Editing a nanobody against an Hsp90 ATPase activator homologue

The target is the Activator of Hsp90 ATPase homologue 1/2-like C-terminal domain-containing protein from Hymenobacter crusticola.

Target sequence: MDTPFVLEQLYEAPLAQVWHALTEQDQLRAWYFPQLQEFKPVVGFEFKFTDEGSPYQKEWRVTQLVAGRKLAHSWMYKGYPGSSEVTFELVAEGNKTRLVLTHTGLASFPNDPHFARRRFENGWQQILGSNLKEQLKLPSLD

Starting nanobody, numbered sequentially along the chain: QVQLQESGGGLVQPGGSLRLSCAASGTTVSRRSMGWYRQAPGKERELVASIFVSGGTIYAESVEGRFTISRDNVKNTLYLQMNSLKPEDTAMYYCRDLRSDSWGQGTQVTVSS

Predicted complex (target, then binder):
């Protein structure tokens, strides 16, 4: 299946808070990927991760950034063919925020259970539908 | 300020069990995403397990099915239950608040016959 994966979430949080969660390194580590060592919201920035504890080591780079609206990054694995793109887009809806996740290129990965489309889809449901949702209920750091 | 103190490490034979504890102050473990990392001699630090605010967990493949991360909100403590220990699990183990760049001193786990 080669169609983009698309997931929408409506968060009970203002757009600035959701944007902060998408672009602050310590926020991303806490809801997105705990292996994250270094990230800056700058086109071309290559994410740095700790060892994943597996042969499947992420290779990500920021590809698009529109402040307050869009963050996109590539998603590849070191030493494996295949290249995909993850795009987060935000729309303010009153004091709430709609996030649209689009993940393209999933069919480009090798035939390996680790790269199965369903694994990515289930991961996104957990990451966006649970981890980020609960993270956004926390008070800001102040 | 956040302070994390690991304990419960020690020397254990292969196949044995240990429970690591991470006592927290200046933060509430139930309201934070938390993790255990380890570093073996000559290797880079790696994620072992994490628990998100949501309660969801992630494990490194090398420990899945053998290790369990959990937390006790009353004691404000994070745990790592380690069963079926192998020599490859020998490392310094660190607790971390995932929104922090700081690391504690760690607790040593040594698995040897």
């Amino acid at each position: 299946m080669d169609t983009p994966f698309v997931l929408e979430q409506l968060y009970e949080a203002p757009l600035a808070q959701v944007w902060h969660a998408l672009t602050e390194q310590d926020q991303l580590r806490a809801w997105y990927f705990p292996q994250l060592q270094e990230f800056k919201p700058v086109v071309g920035f290559e994410f740095k991760f700790t060892d994943e504890g597996s042969p499947y080591q992420k290779e990500w780079r920021v590809t698009q950034l529109v402040a307050g609206r869009k963050l996109a990054h590539s998603w590849m694995y070191k030493g494996y063919p295949g290249s995909s793109e993850v795009t987060f887009e935000l729309v303010a809806e009153g004091n709430k925020t709609r996030l649209v996740l689009t993940h393209t290129g999933l069919a480009s990965f090798p035939n390996d259970p680790h790269f199965a489309r369903r694994r990515f889809e289930n991961g996104w449901q957990q990451i966006l539908g649970s981890n980020l949702k609960e993270q956004l209920k926390l008070p800001s750091l102040d | 300020q956040v302070q994390l103190q690991e304990s419960g490490g020690g020397l254990v034979q292969p196949g044995g069990s240990l429970r690591l504890s991470c006592a927290a102050s200046g933060t509430t473990v139930s309201r934070r995403s938390m993790g255990w990392y380890r570093q073996a001699p000559g290797k880079e630090r790696e994620l072992v397990a994490s628990i998100f605010v949501s309660g969801g967990t992630i494990y490194a493949e090398s420990v899945e099915g053998r290790f369990t991360i959990s937390r006790d909100n009353v004691k404000n403590t994070l745990y790592l239950q380690m069963n079926s220990l192998k020599p490859e699990d020998t490392a310094m183990y660190y607790c971390r608040d995932l929104r922090s760049d700081s690391w504690g001193q760690g607790t040593q786990v040594t698995v040897s016959s």

All structures and binding changes here are computed predictions, not measurements.

Step 1. With R31T in CDR1 and R99F in CDR3, predicted binding drops sharply. Binder Arg31 rests against target Pro139, whereas threonine only grazes Leu138. Phe99 keeps target Leu141 and trades Ala30 for Asp26 and Gln27, and the binder's Leu98 also loses Ala30. Either edit could be responsible.

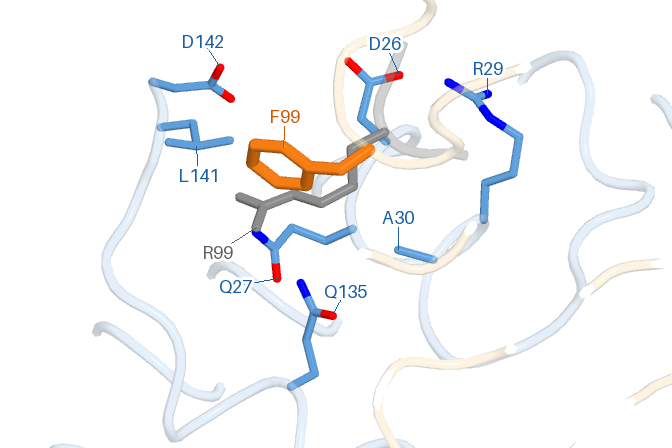
R99F near target Asp26, Gln27, Ala30 and Leu141, with the old side chain gray, the new one orange and target residues blue. The close-ups each come from a single predicted structure, whose polar contacts are dashed; a bond that most other predictions lack is treated as absent in the text.

Step 2. R31Y with S100N is predicted to come out behind the best design so far, still the starting nanobody. Tyr31 also gives up target Pro139 for a faint touch on Leu138, while position 100 merely shifts from brushing target Arg29 to brushing Asp26. The lost proline contact is the likelier cause.

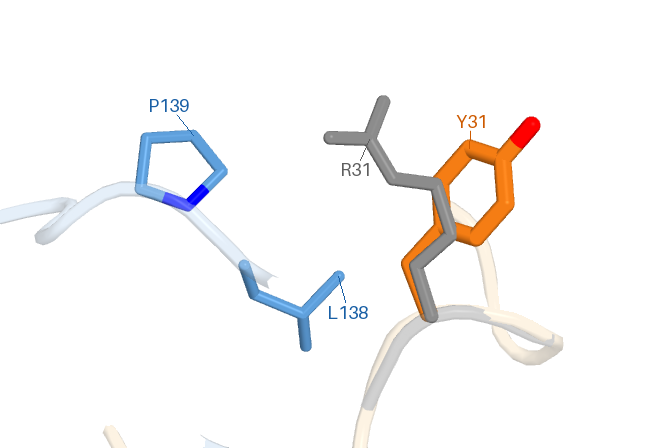
R31Y beside target Leu138 and Pro139.

Step 3. Computed for R31F with S54E: much weaker binding, and no reliable placement of the nanobody. The binder's Ser54, in CDR2, normally hydrogen-bonds to target Asn131 and lies against Ser130 and Glu134. A glutamate there might be repelled by Glu134, though replacing Arg31 may also contribute.

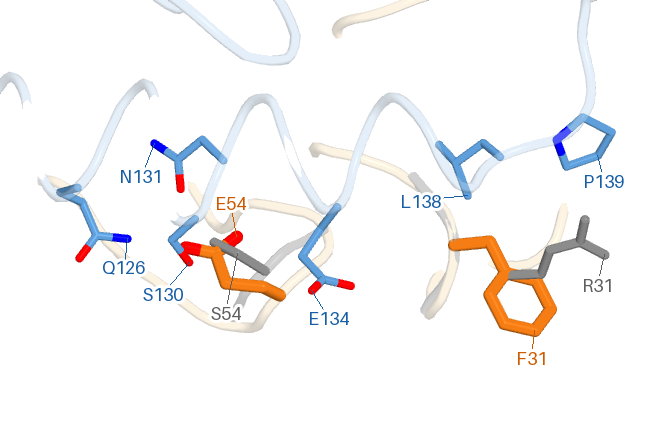
S54E and R31F laid onto the earlier pose, near target Ser130, Asn131, Glu134 and Pro139.

Step 4. Relative to the best design so far, R99V seems to disfavor complex formation in the model. Arginine packs against target Ala30 and Leu141, but valine only skims Asp26, Gln27, Ala30 and Gln135. It is probably too short to fill the space in this pose.

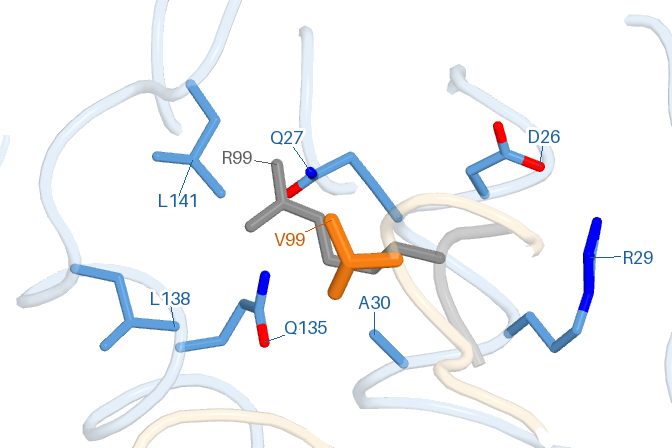
R99V near target Asp26, Gln27, Ala30, Gln135 and Leu141.

Step 5. R99L is expected to strengthen the complex. Leucine keeps target Ala30 and Leu141 and adds Asp26 and Gln27, while the binder's Asp101 settles against target Arg29. This suggests the site rewards nonpolar reach and does not need a positive charge. R99L is carried forward.

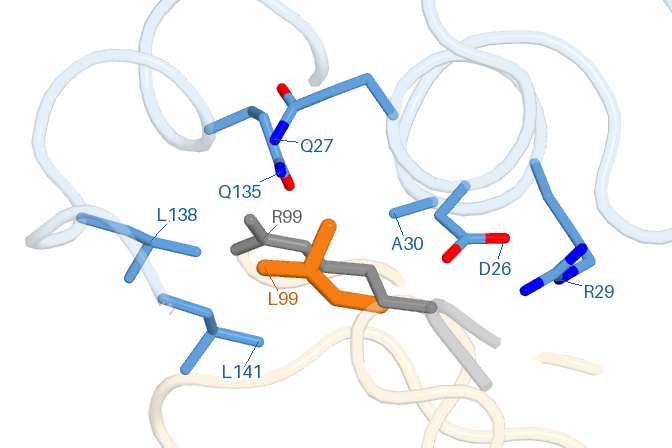
R99L among target Asp26, Gln27, Ala30 and Leu141.

Step 6. Predicted affinity for L98A is badly compromised. Leu98, in CDR3, contacts target Arg29, Ala30 and Pro34, and its backbone hydrogen-bonds to Arg29. Alanine loses both Pro34 and that bond. Since it has the same backbone groups, the smaller side chain presumably lets the loop shift in this design.

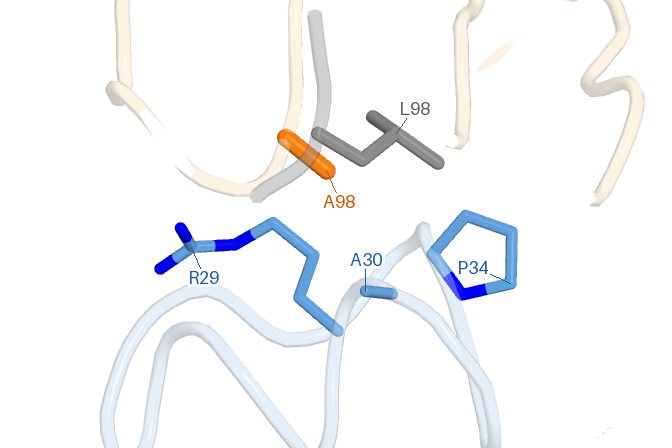
L98A beside target Arg29, Ala30 and Pro34.

Step 7. If V53Y is applied to CDR2, predicted binding goes down. Valine and tyrosine both sit against target Glu134 and Leu138, so the larger ring finds no new partner. The contacts do not explain the loss.

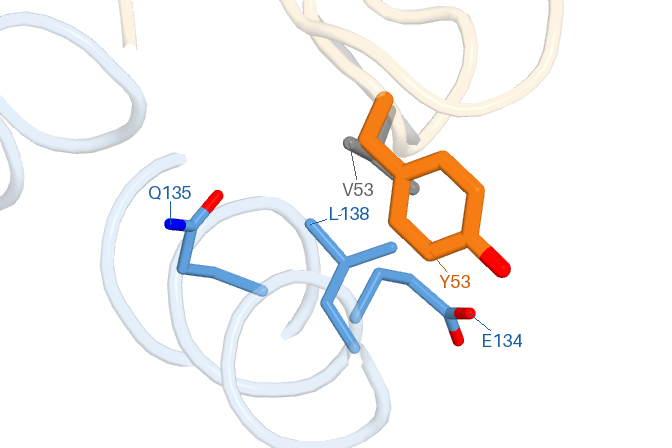
V53Y against target Glu134 and Leu138.

Step 8. F52I should, by prediction, land far behind the best design so far. The Phe52 ring in CDR2 nestles among target Ala30, Trp31, Pro34 and Asn131, and with isoleucine no dependable pose emerges. Both residues are hydrophobic, so the ring's size and flat shape probably matter.

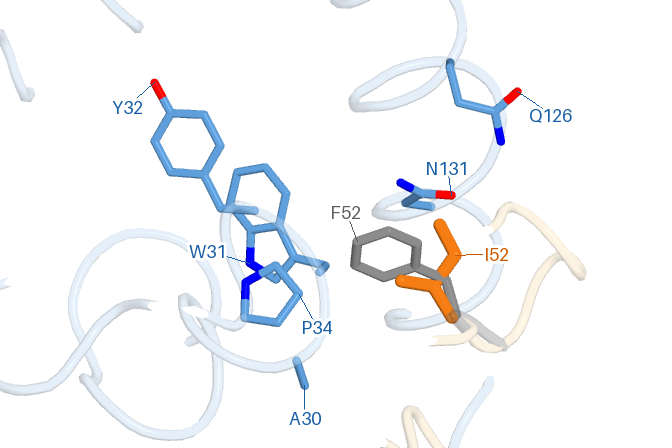
F52I laid onto the earlier pose, among target Ala30, Trp31, Pro34 and Asn131.

Step 9. Computed for D101W: far weaker binding. Asp101, in CDR3, packs against target Arg29 and forms a salt bridge with it, although it also sits near the like-charged Asp26. Tryptophan holds no lasting contact, apparently sacrificing the arginine for nothing.

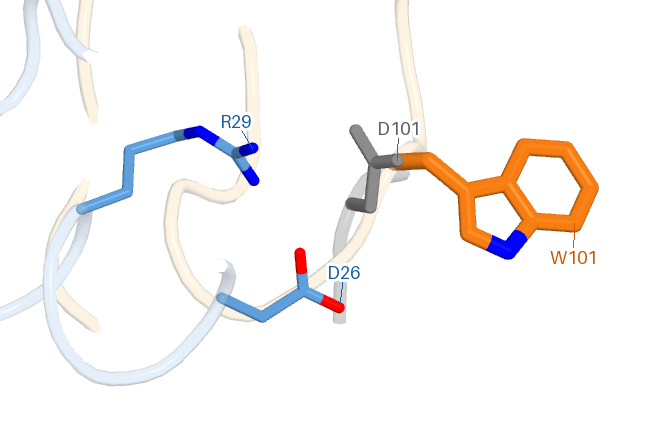
D101W near target Asp26 and Arg29.

Step 10. Against the best design so far, G56N with D101N seems to favor the modelled complex. Gly56 in CDR2 hardly reaches target Gln126, whereas asparagine hydrogen-bonds to Ser130 and Asn131. Asn101 gives up the salt bridge but stays against target Arg29 and removes the like charge beside Asp26. Either change could supply the gain, and both are kept.

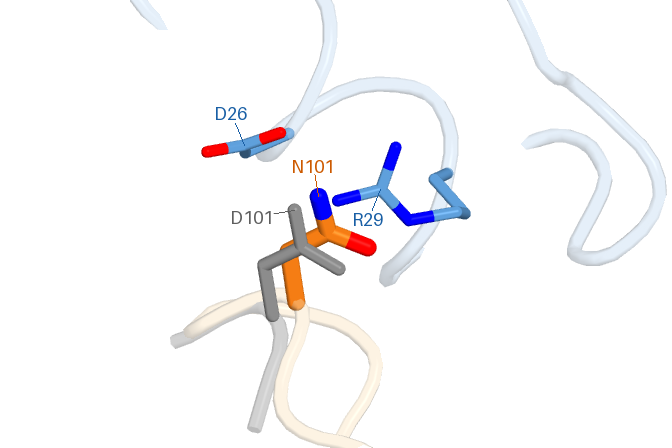
D101N near target Asp26 and Arg29.

Step 11. R32V, F52I and S54R together are expected to weaken the complex greatly, leaving its arrangement uncertain. They replace binder residues that touch target Leu141, the Trp31 patch and Asn131, respectively. F52I was very costly alone, so little can be said about the other two.

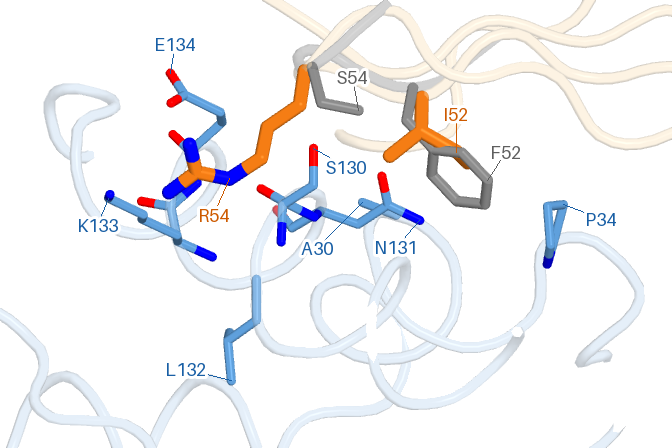
S54R and F52I laid onto the earlier pose, near target Ala30, Pro34, Asn131 and Glu134.

Step 12. Predicted affinity for R32H, N56G and I58F is severely reduced. His32 lets go of target Leu141, Gly56 forfeits the hydrogen bonds to Ser130 and Asn131, and Phe58 only brushes the Pro34 that isoleucine packed against. Binder Leu98 also slips off target Ala30. The blame cannot be divided among these edits.

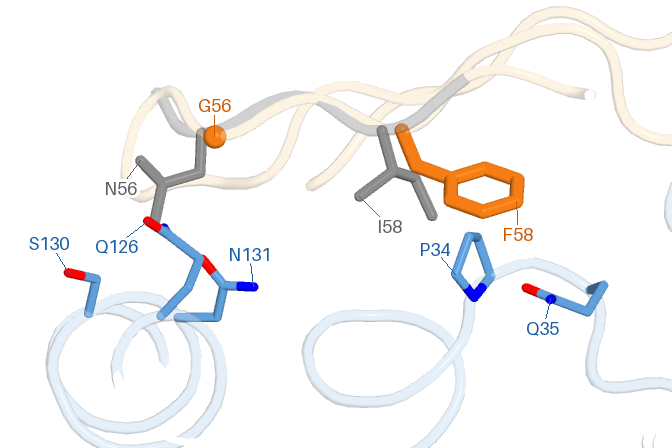
N56G and I58F near target Pro34, Gln35, Ser130 and Asn131.

Step 13. If L99V is applied, computed binding falls. Valine retains target Leu141 but loses Asp26, Gln27 and Ala30. Nearby, binder Leu98 comes off Ala30 and Asn101 off Arg29, so shortening this side chain seems to loosen the surrounding CDR3.

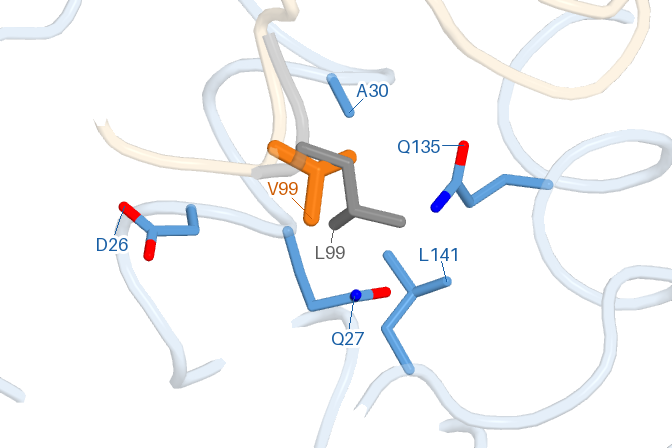
L99V near target Asp26, Gln27, Ala30 and Leu141.

Step 14. R32H with L98A is predicted to trail the best design so far. His32 again loses target Leu141, and Ala98 holds only Arg29, backbone hydrogen bond included. The interface readjusts: binder Leu47 and Arg96 gain hydrogen bonds to the target backbone at Asp51 and Pro34, while leaving Gln35 and Arg29, and binder Arg31 picks up Leu138. That may be why the loss is milder than in step 6, although the parent design differs too.

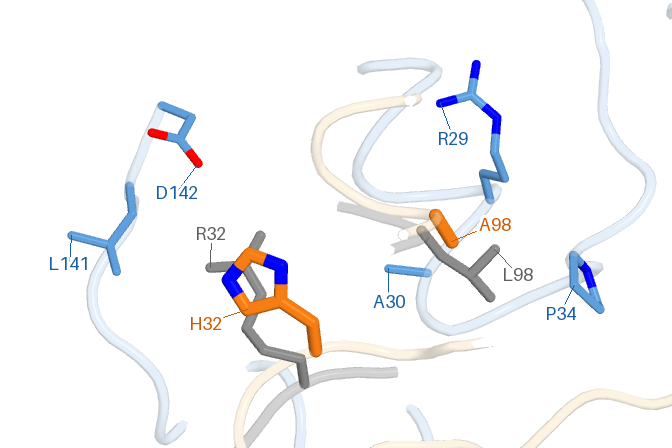
L98A and R32H near target Arg29, Ala30, Pro34 and Leu141.

Step 15. Computed for S33D, N56W and R96D: much weaker binding, without a trustworthy pose. Asp96 might have paired with target Arg29, which Arg96 sits beside. However, Asp33 puts a charge where serine hydrogen-bonds to the backbone of target Ala30, and Trp56 puts a bulky ring where asparagine bonds to Ser130 and Asn131. Any benefit at position 96 could be masked.

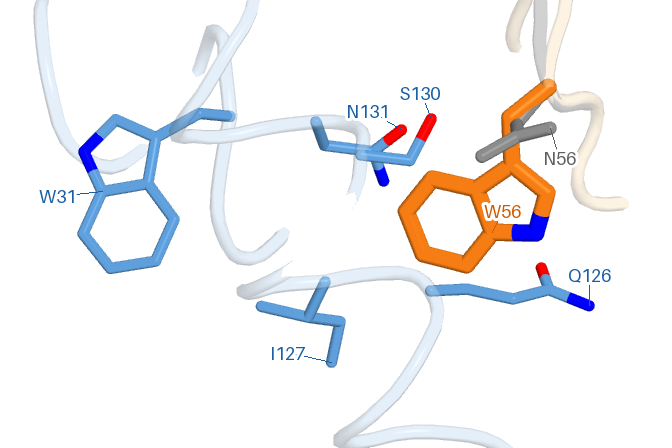
N56W laid onto the earlier pose, near target Gln126, Ser130 and Asn131.

Step 16. Relative to the best design so far, F52I, N56H and L98N strongly disfavor the predicted complex, and no clear docking is found. Losing the Phe52 ring may be enough. Histidine may also miss the bonds to target Ser130 and Asn131, and Asn98 brings a polar group to nonpolar Ala30 and Pro34.

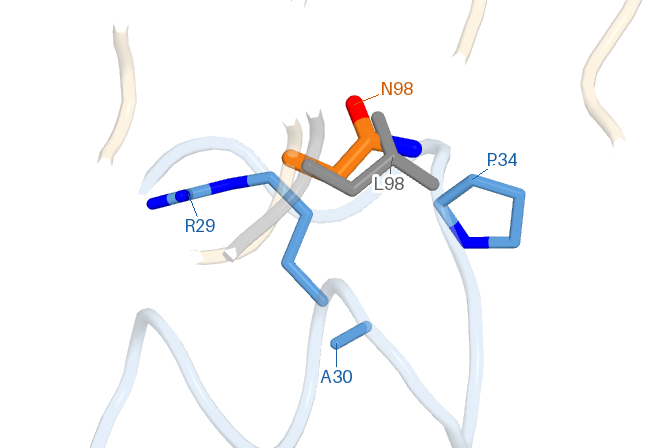
L98N near target Arg29, Ala30 and Pro34.

Step 17. R96P with L99S is expected to weaken the complex drastically, and the nanobody has no settled position. Proline removes the Arg96 contact with target Arg29 and could distort the base of CDR3. Serine offers little of the nonpolar surface that leucine lays against target Ala30 and Leu141.

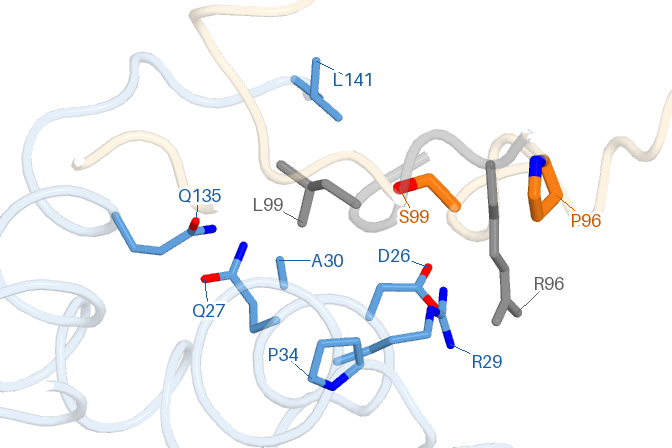
L99S and R96P laid onto the earlier pose, near target Arg29, Ala30, Pro34 and Leu141.

Step 18. Predicted affinity for S33T, L98A and L99V is improved. Thr33 in CDR1 keeps the hydrogen bond to the target's Ala30 backbone and adds packing on Pro34. Ala98 holds Pro34 and its bond to Arg29, while Val99 touches only Ala30. The framework engages a target loop: binder Tyr37 meets Thr50, Leu47 bonds backbone to backbone with Asp51, and Ala60 meets Gly53. In exchange, binder Leu47, Val53 and Arg96 stop packing on target Pro34, Glu134 and Arg29, respectively. L98A and L99V each lost alone, so the trio probably works by reseating the nanobody; S33T is never tested separately. All three are kept.

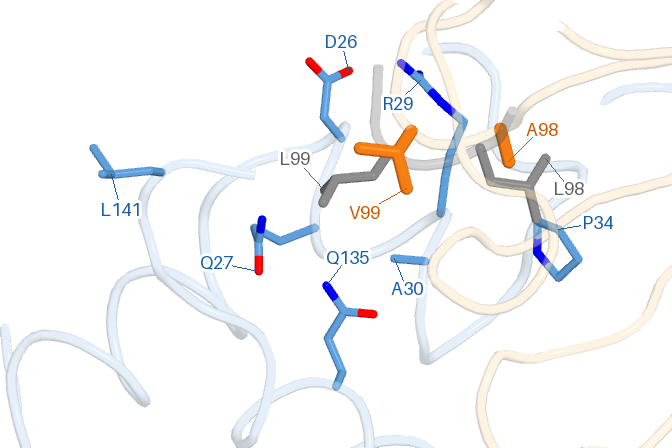
L99V and L98A near target Arg29, Ala30, Pro34 and Leu141.

The step 18 design is the overall best, with a confidently modelled interface and predicted binding far stronger than at the start. It carries S33T, G56N, L98A, R99V and D101N.

Final sequence: QVQLQESGGGLVQPGGSLRLSCAASGTTVSRRTMGWYRQAPGKERELVASIFVSGNTIYAESVEGRFTISRDNVKNTLYLQMNSLKPEDTAMYYCRDAVSNSWGQGTQVTVSS

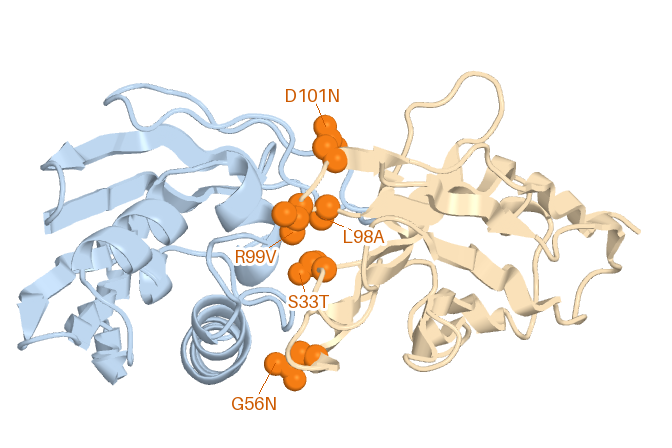
The final complex, with the target pale blue, the binder pale orange and side chains that differ from the start as orange spheres.

The predictions favor a binder that covers target Ala30, Trp31 and Pro34, with an aromatic ring at binder position 52, a small hydroxyl-bearing residue at 33 and isoleucine at 58. Beside these, they favor compact polar side chains, Ser54 and Asn56, hydrogen-bonding to target Ser130 and Asn131. Binder Arg31 and Val53 cover target Leu138 and Pro139, while framework residues 46, 47 and 60 to 62 meet the target loop from Asp51 to Tyr56.

In CDR3, the predictions favor contact with target Arg29, for which neutral Asn101 can serve, and aliphatic residues at 98 and 99. Their size depends on context: leucines do best alongside Ser33, while the smaller alanine and valine succeed together with Thr33.

The clearest things to avoid are isoleucine at 52, tryptophan at 101, tyrosine at 53, and shrinking 98 or 99 alone. Replacing Arg31 or Arg32, or putting a large charged residue at 54, also fares poorly in the predictions, though those edits only appear in combinations.